The target is the ubiquitin-related modifier 1 homolog of seed plants (Spermatophyta).

Target sequence: MHLTLEFGGGLELLCQSTKIHSVDVKPKPGEDKLTMRDLLVWVESNLIKERPEMFMKGDSVRPGVLVLINDCDWELCGSLDTELEEKDNVVFISTLHGG

Starting nanobody, numbered sequentially along the chain: QVQLVESGGGLVQAGDSLRVSCAGSGFILSYTSFGWFRQAPGKEREFVASISTTGYTHYADSVRGRFTISRDNAESMMYLQMNSLKPEDTAVYYCAARELRKDYDTYEALGFYWGQGTQVTVSS

Predicted structure:
């Protein structure tokens, strides 16, 4: 599944200062769908090069990280259970407002 | 004061159509994305559909092709058109909203809001 991943608010520093990533992420074997839970595991393993605690807490993003899927807050789409679609744009932004 | 008020629920037969509505007030519509969620008895609340500030839509697989989310900013309304209804669509349907202001290359979360729900019952 081809996705565009964007990092902002300083999170790009965890990914060698690369803000925008064009990636191809495979669903789990035997599944046709990729979830945000699966994507976060992939991102931590493949893109986060340092200080993963600044991005992740437990199974989810750290408090204060906003997650947008095609300009829509992922909380309106099912959070970790959100099913991704081909060419989705996913944005991870650390906010100054303690988000 | 922010309010989201659903309406239009009811009892219908399998195969029927129904439109539920969400009236919103107290927030800036151009900053606001909307979603529909549903909760069947004994089940967790689940995602149904969402619509972004720019009109981008996303659907759960179980409703794709049958349900359509839309918004009318001039009337402060959001809609869910439900076609080809099935008994498994029986649930309380909730409207939700996220108000986010874009500020340069970051965002300010202004609020996240829920309606009280409207019952949709689909008999076989």
């Amino acid at each position: 599944m081809h996705l565009t991943l964007e990092f902002g608010g300083g999170l790009e520093l965890l990914c060698q200062s690369t803000k925008i990533h064009s990636v191809d992420v495979k669903p789990k074997p035997g599944e046709d769908k990729l979830t945000m839970r699966d994507l976060l595991v992939w991102v931590e393993s493949n893109l986060i090069k340092e200080r993963p605690e600044m991005f992740m807490k437990g199974d989810s993003v750290r408090p204060g990280v906003l997650v947008l899927i095609n300009d829509c807050d992922w909380e309106l789409c099912g959070s970790l259970d959100t099913e991704l679609e081909e060419k989705d744009n996913v944005v991870f932004i650390s906010t100054l407002h303690g988000g | 004061q922010v309010q989201l008020v659903e309406s239009g629920g009811g009892l219908v037969q399998a195969g029927d159509s129904l439109r539920v509505s969400c009236a919103g007030s107290g927030f800036i519509l151009s900053y606001t994305s909307f979603g529909w969620f549903r909760q069947a008895p004994g089940k967790e609340r689940e995602f149904v559909a969402s619509i972004s500030t720019t009109g981008y839509t996303h659907y759960a697989d179980s409703v794709r092709g049958r349900f359509t989310i839309s918004r009318d900013n001039a009337e402060s309304m959001m809609y869910l058109q439900m076609n080809s209804l099935k008994p498994e669509d029986t649930a309380v349907y909730y409207c939700a909203a996220r108000e986010l202001r874009k500020d340069y290359d970051t965002y300010e979360a202004l609020g996240f809001y829920w309606g009280q729900g409207t019952q949709v019952t689909v008999s076989s």

All structures and binding outcomes here are computed predictions, and none has been checked by experiment.

## Step 1: G35Y+A97S

The G35Y+A97S variant's predicted affinity sinks far below that of the baseline, the best design so far, which for now is the starting nanobody. Binder residues Gly35 (CDR1) and Ala97 (CDR3) both graze Leu76 on a target helix. The variant cannot be placed reliably on the target, so its contacts are unknown. Tyrosine may crowd the space Leu76 needs, although the serine could also contribute.

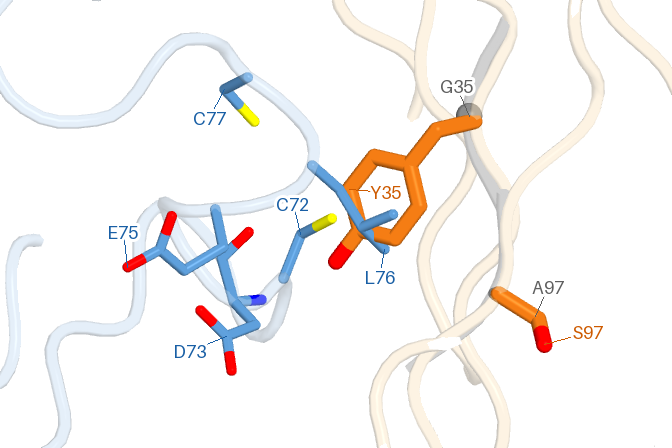
G35Y+A97S laid onto the baseline's pose near target Leu76 and Cys77, with old side chains gray, new ones orange and target residues blue. The close-ups each come from a single predicted structure, whose polar contacts are dashed; the description keeps to bonds found in a majority of the models.

## Step 2: S33Y+H58Y

One would expect S33Y+H58Y to bind much more weakly than the baseline. Ser33 in CDR1 lies lightly against target Asp71, Cys72 and Leu76, while His58 in CDR2 hydrogen-bonds to the backbone of target Glu83. No trustworthy complex emerges with the tyrosines. Either ring might be too large for its site.

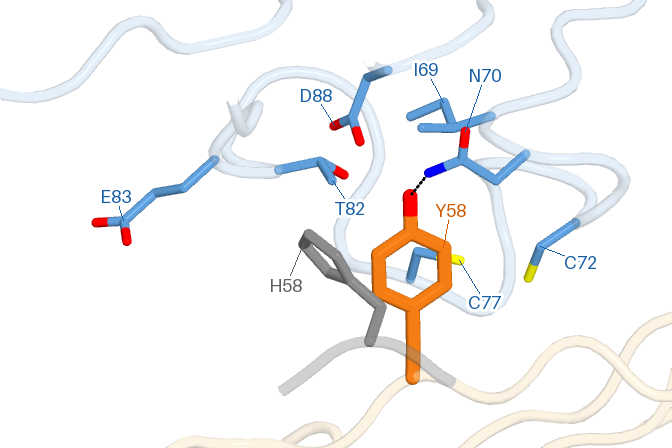
H58Y with target Asn70, Cys77, Glu83 and Asp88.

## Step 3: S52F+Y107V

With S52F+Y107V, the modelled binder badly underperforms the baseline. In CDR2, Phe52 keeps serine's contact with target Cys72 and adds Cys77. In CDR3, Val107 keeps tyrosine's contact with target Ile93 but trades Leu68 for Leu66.

Binder Lys102 gains a salt bridge to Asp71 and Ala109 meets Leu66, while Tyr56 loses its hydrogen bond to target Asn70. New contacts need not mean a better fit: these may reflect an interface pushed out of position.

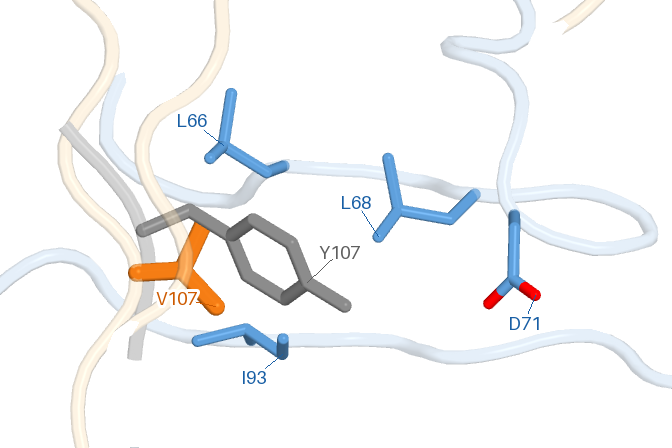
Y107V with target Leu66, Leu68 and Ile93.

## Step 4: G35D+L100F

My read of the prediction for G35D+L100F is a large loss in affinity. In the baseline, Gly35 borders target Leu76, and Leu100 in CDR3 brushes target Leu66, Leu68 and Asp73. The variant's binding position is unresolved. Burying aspartate's charge beside a leucine would be costly, but the bulkier Phe100 is also a suspect.

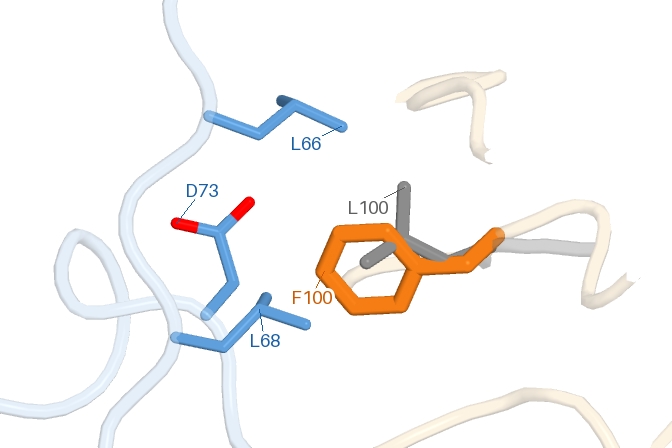
L100F laid onto the baseline's pose beside target Leu66, Leu68 and Asp73.

## Step 5: Y56S+R98A

If Y56S+R98A is applied, predicted binding goes down. Tyr56 in CDR2 rests against target Asn70 and hydrogen-bonds to it, whereas serine hardly reaches it. In CDR3, Ala98 still meets target Asp73 and Leu76 but cannot form arginine's salt bridge to Asp73. Each mutation removes a polar interaction, so this step cannot divide the cost between them.

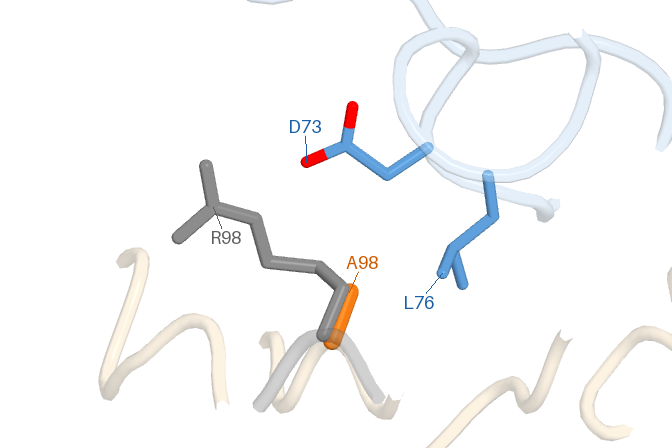
R98A with target Asp73 and Leu76.

## Step 6: S52G+Y107P

What S52G+Y107P produces is weaker predicted binding. Gly52 retains only a trace of serine's contact with target Cys72. Pro107, like valine earlier, touches target Leu66 and Ile93 but lets go of Leu68. A new hydrogen bond from binder Lys102 to the Asp71 backbone apparently does not compensate. These hydrophobic strand residues may be better covered by a broad ring, though position 52 has changed in both tests.

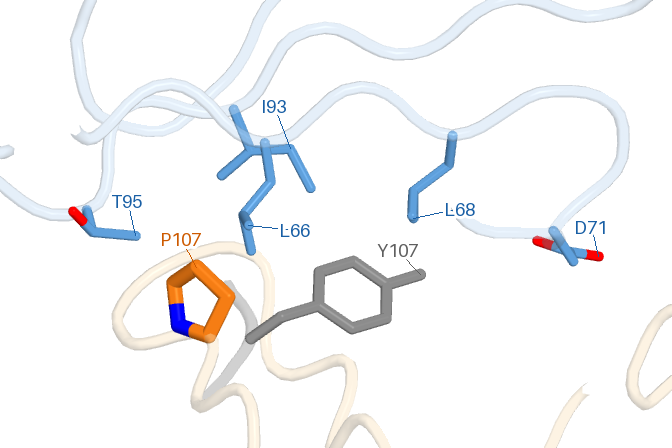
Y107P with target Leu66, Leu68 and Ile93.

## Step 7: L100I+Y107F

The L100I+Y107F variant's predicted affinity stays about level with the baseline, which is retained. Ile100 settles against target Leu66 more firmly than leucine does. Phe107 holds Ile93 but loses Leu68, and binder His58 gains a hydrogen bond to target Asn70. Tyrosine's hydroxyl therefore seems dispensable in this combination, where small gains and losses may cancel.

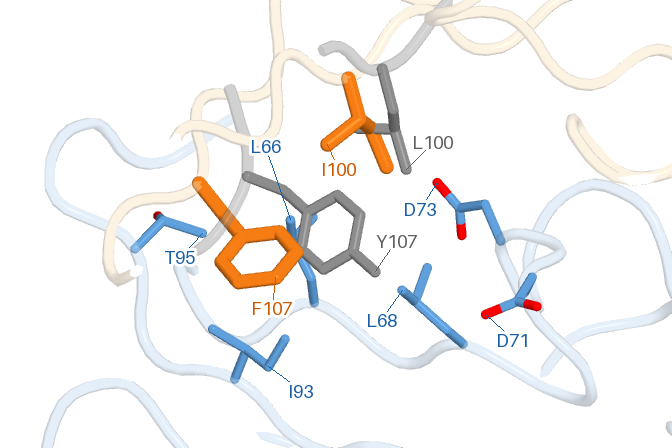
L100I+Y107F with target Leu66, Leu68 and Ile93.

## Step 8: F34R+G35V

One would expect F34R+G35V to bind far less tightly than the baseline. Both original CDR1 residues lie at the edge of target Leu76, and the variant yields no dependable arrangement. Valine adds branched bulk where glycine has no side chain. Position 34 also typically points into a nanobody's core, so arginine could disturb the fold itself.

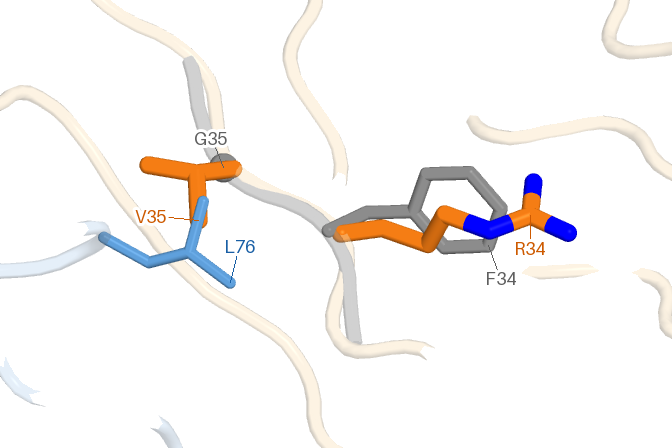
F34R+G35V laid onto the baseline's pose beside target Leu76.

## Step 9: G35P+L100M

The binder carrying G35P+L100M is predicted to fall far short of the baseline. Gly35's light contact with target Leu76 and Leu100's with Leu66, Leu68 and Asp73 cannot be followed, because the variant's placement is uncertain. Methionine is a mild substitute for leucine, whereas proline restricts the backbone. Every replacement of Gly35 has ended this way, which suggests glycine matters, although each came with another mutation.

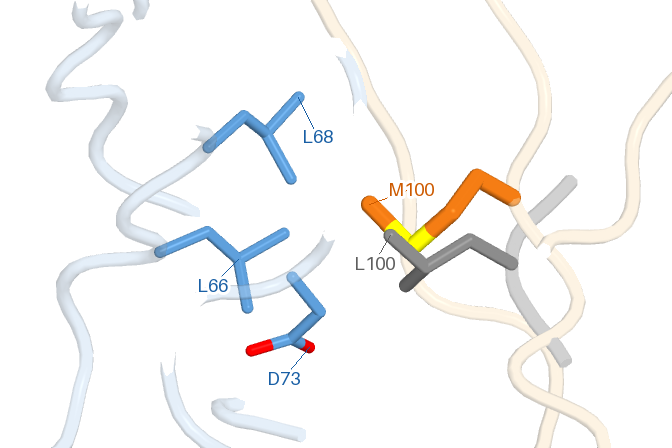
L100M with target Leu66, Leu68 and Asp73.

## Step 10: Y59R+L100W

For Y59R+L100W, I read the prediction as a steep drop in affinity. Position 59 in CDR2 has no lasting contact with the target as either tyrosine or arginine. Trp100 presses against target Leu68, where leucine only brushes it. These contacts do not explain the loss, which could come from strain within the nanobody.

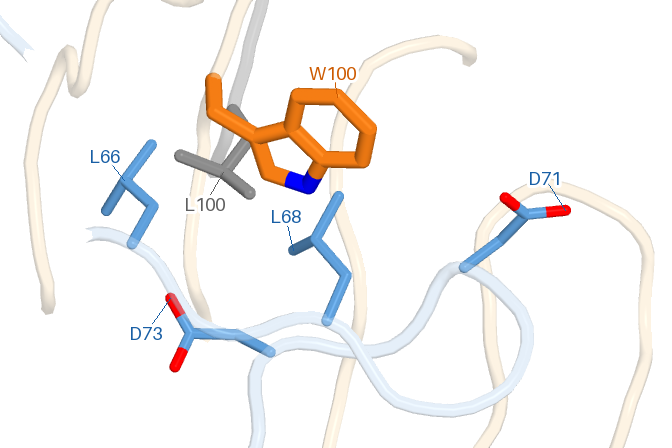
L100W with target Leu66, Leu68, Asp71 and Asp73.

## Step 11: S52T+D105S

Apply S52T+D105S, and binding is expected to decline. Thr52 meets target Cys72 as serine does, while Ser105 in CDR3 gives up aspartate's faint contacts with target Lys19 and Ile93. Binder Leu100 moves against Leu66, but the hydrogen bond from Tyr56 to Asn70 disappears. That bond also vanishes in the Phe52 variant, hinting that extra bulk at 52 disturbs CDR2.

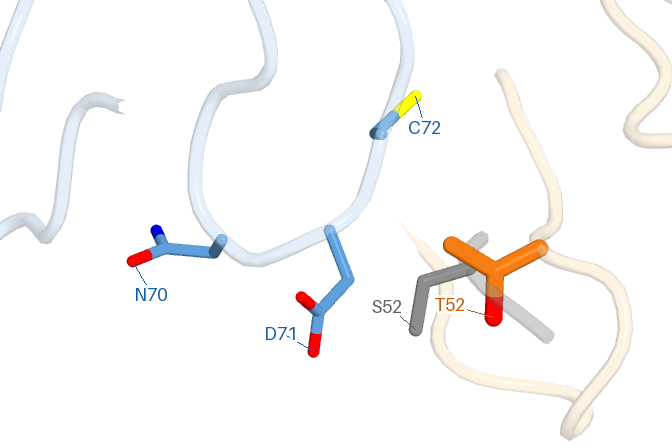
S52T with target Asn70, Asp71 and Cys72.

## Step 12: S33G+A109P

What S33G+A109P produces is tighter predicted binding, and this variant becomes the baseline. Gly33 sheds serine's slight contacts with target Asp71 and Cys72 and only skims Leu76. In CDR3, Ala109 has no consistent partner, but Pro109 lies against target Leu66 and the terminal Gly99.

Proline offers a nonpolar surface suited to leucine and may stiffen the loop, while glycine may make room near Cys72. Either or both could account for the gain.

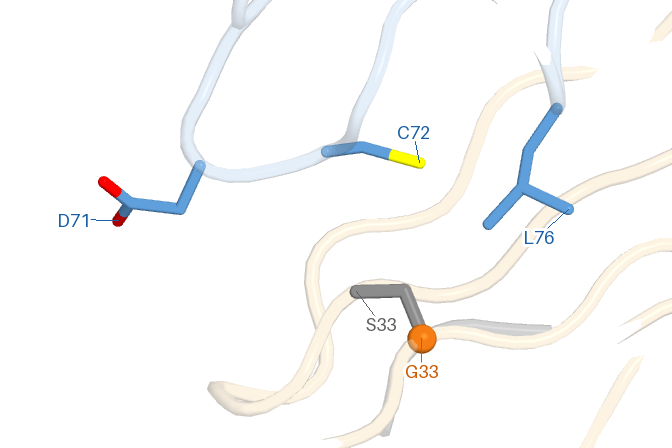
S33G with target Asp71, Cys72 and Leu76.

## Step 13: F34T+S52T

The F34T+S52T variant's computed affinity drops far below the new baseline. Thr34 grazes target Leu76 just as phenylalanine does, and Thr52 keeps the contacts that Ser52 now makes with Asp71 and Cys72. The contacts thus offer no explanation. Removing Phe34 may hollow out the nanobody's core, but Thr52 also appears in an earlier loss.

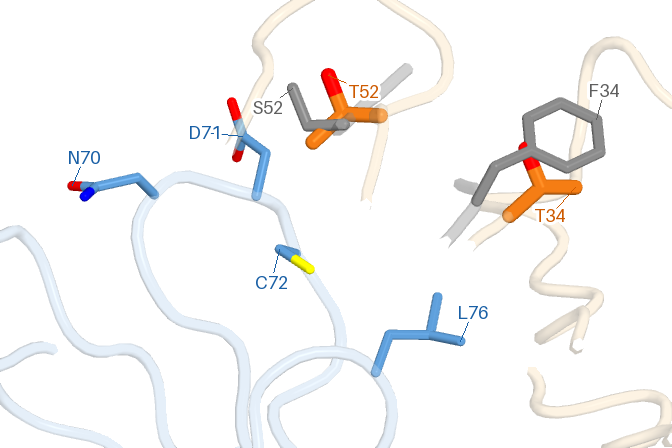
F34T+S52T with target Asp71, Cys72 and Leu76.

## Step 14: L29F+Y56S

One would expect L29F+Y56S to bind about as tightly as the baseline, which stays in place. Position 29 in CDR1 makes no sustained target contact with either side chain. Ser56 again loses tyrosine's hydrogen bond and close fit to target Asn70, but binder Thr54 now hydrogen-bonds to Asp71, perhaps compensating. Tyr56 is replaceable here, which casts suspicion on R98A in step 5, although the baselines differ.

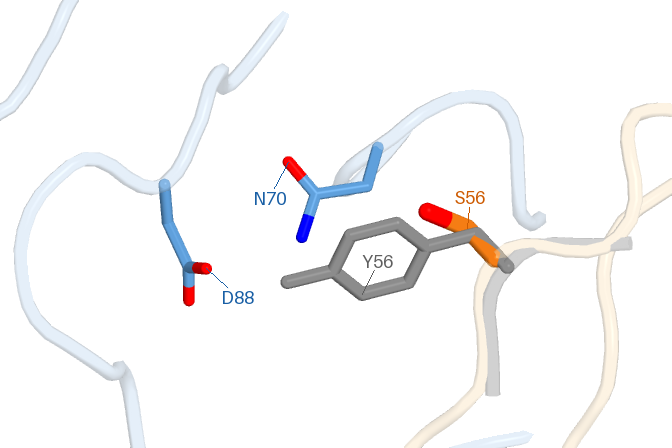
Y56S with target Asn70 and Asp88.

## Step 15: R98Y+D105L

With R98Y+D105L, the modelled binder performs far worse than the baseline. Arg98 now forms salt bridges with both target Asp73 and Glu75. Tyr98 still lies against Asp73 and Leu76 and hydrogen-bonds to Asp73, but it has no charge to pair with those acids. Leu105 loses aspartate's marginal contact with target Ile93. Together with step 5, this suggests that position 98 needs its positive charge, though neither step isolates it.

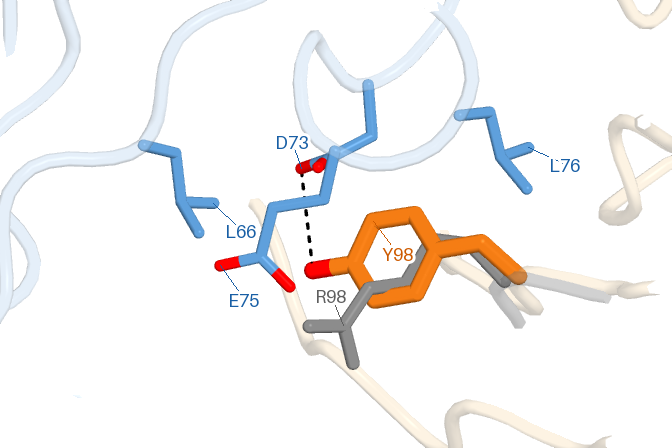
R98Y with target Asp73, Glu75 and Leu76.

## Step 16: H58R+R101Y

My read on H58R+R101Y is a predicted gain in affinity, and the baseline takes on both mutations, keeping Gly33 and Pro109. Arg58 preserves histidine's hydrogen bond to the target's Glu83 backbone, adds contact with Cys77, and forms salt bridges with Glu85 and Asp88. A long, positively charged side chain suits this acidic loop.

Position 101 in CDR3 has no regular target partner before or after. Arg58 is the likelier source of the gain, but an indirect effect of Tyr101 remains possible.

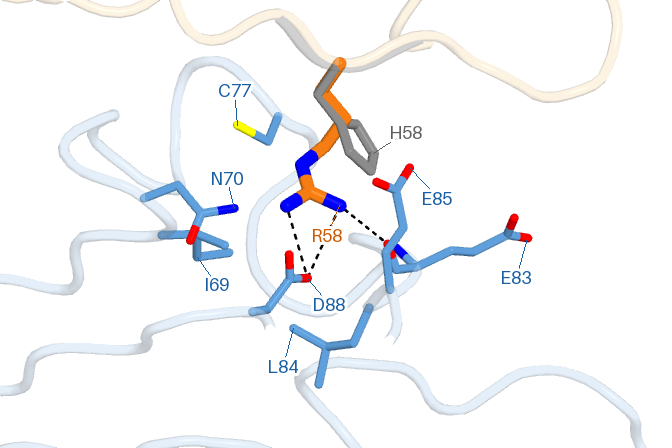
H58R with target Cys77, Glu83, Glu85 and Asp88.

## Step 17: S50Y+P109T

If S50Y+P109T is applied, predicted binding falls sharply. Ser50 in CDR2 sits against target Leu76, whereas Tyr50 meets Cys72 and Cys77 instead. Binder Ser52 loses Cys72, and Arg58 loses Cys77 while leaning onto Glu85, as though the ring displaces its neighbors. Thr109 touches target Gly99 and hydrogen-bonds to its backbone, but abandons proline's hydrophobic contact with Leu66. Both mutations may contribute to the loss.

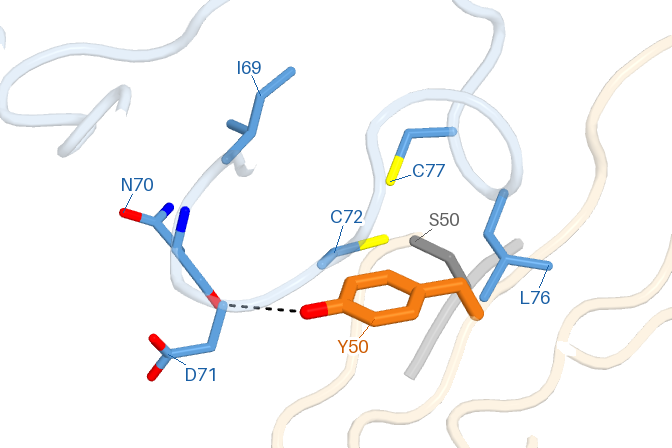
S50Y with target Cys72, Leu76 and Cys77.

## What the target wants from a binder

The best design overall comes from step 16. It carries S33G+H58R+R101Y+A109P and is predicted to bind far better than the starting nanobody, with a confidently modelled interface.

Final sequence: QVQLVESGGGLVQAGDSLRVSCAGSGFILSYTGFGWFRQAPGKEREFVASISTTGYTRYADSVRGRFTISRDNAESMMYLQMNSLKPEDTAVYYCAARELYKDYDTYEPLGFYWGQGTQVTVSS

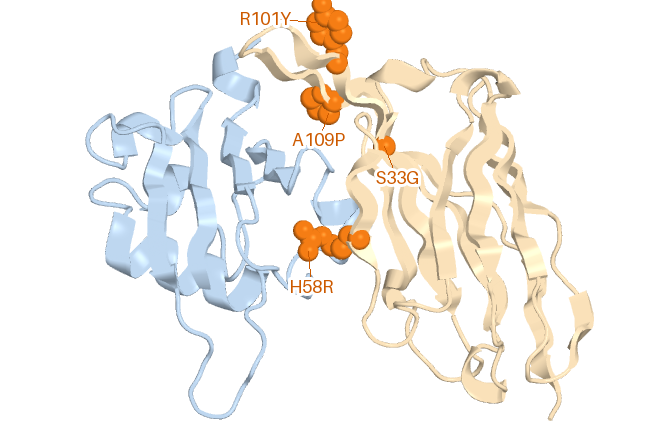
The final complex, with the target pale blue, the binder pale orange and the side chains that differ from the start as orange spheres.

The predictions favor a snug, largely hydrophobic seat for target Leu76, formed by binder Phe37, Phe47, Ser50, Arg98 and Phe112. Nearby, they favor small residues: glycine at 33 and 35, and serine at 50 and at 52, which meets target Asp71 and Cys72.

They also favor positive charge facing the target's acids. Binder Arg98 pairs with Asp73 and Glu75, Arg58 with Glu85 and Asp88, and framework Arg64 with Glu85. Binder Asp61 pairs with target Lys33 but sits close to the like-charged Glu83, a trade-off no step tests.

Over target Leu66, Leu68 and Ile93, the favored cover is nonpolar: an aromatic ring at binder position 107, leucine or isoleucine at 100, and proline at 109. Tyr56 engages target Asn70 but appears less essential.

The predictions argue against replacing binder Gly35, Phe34 or Ser52, putting large rings at 33, 50 or 100, shrinking 107, or removing the charge at 98. Because every mutation is tested with a partner, these preferences remain inferences about individual positions.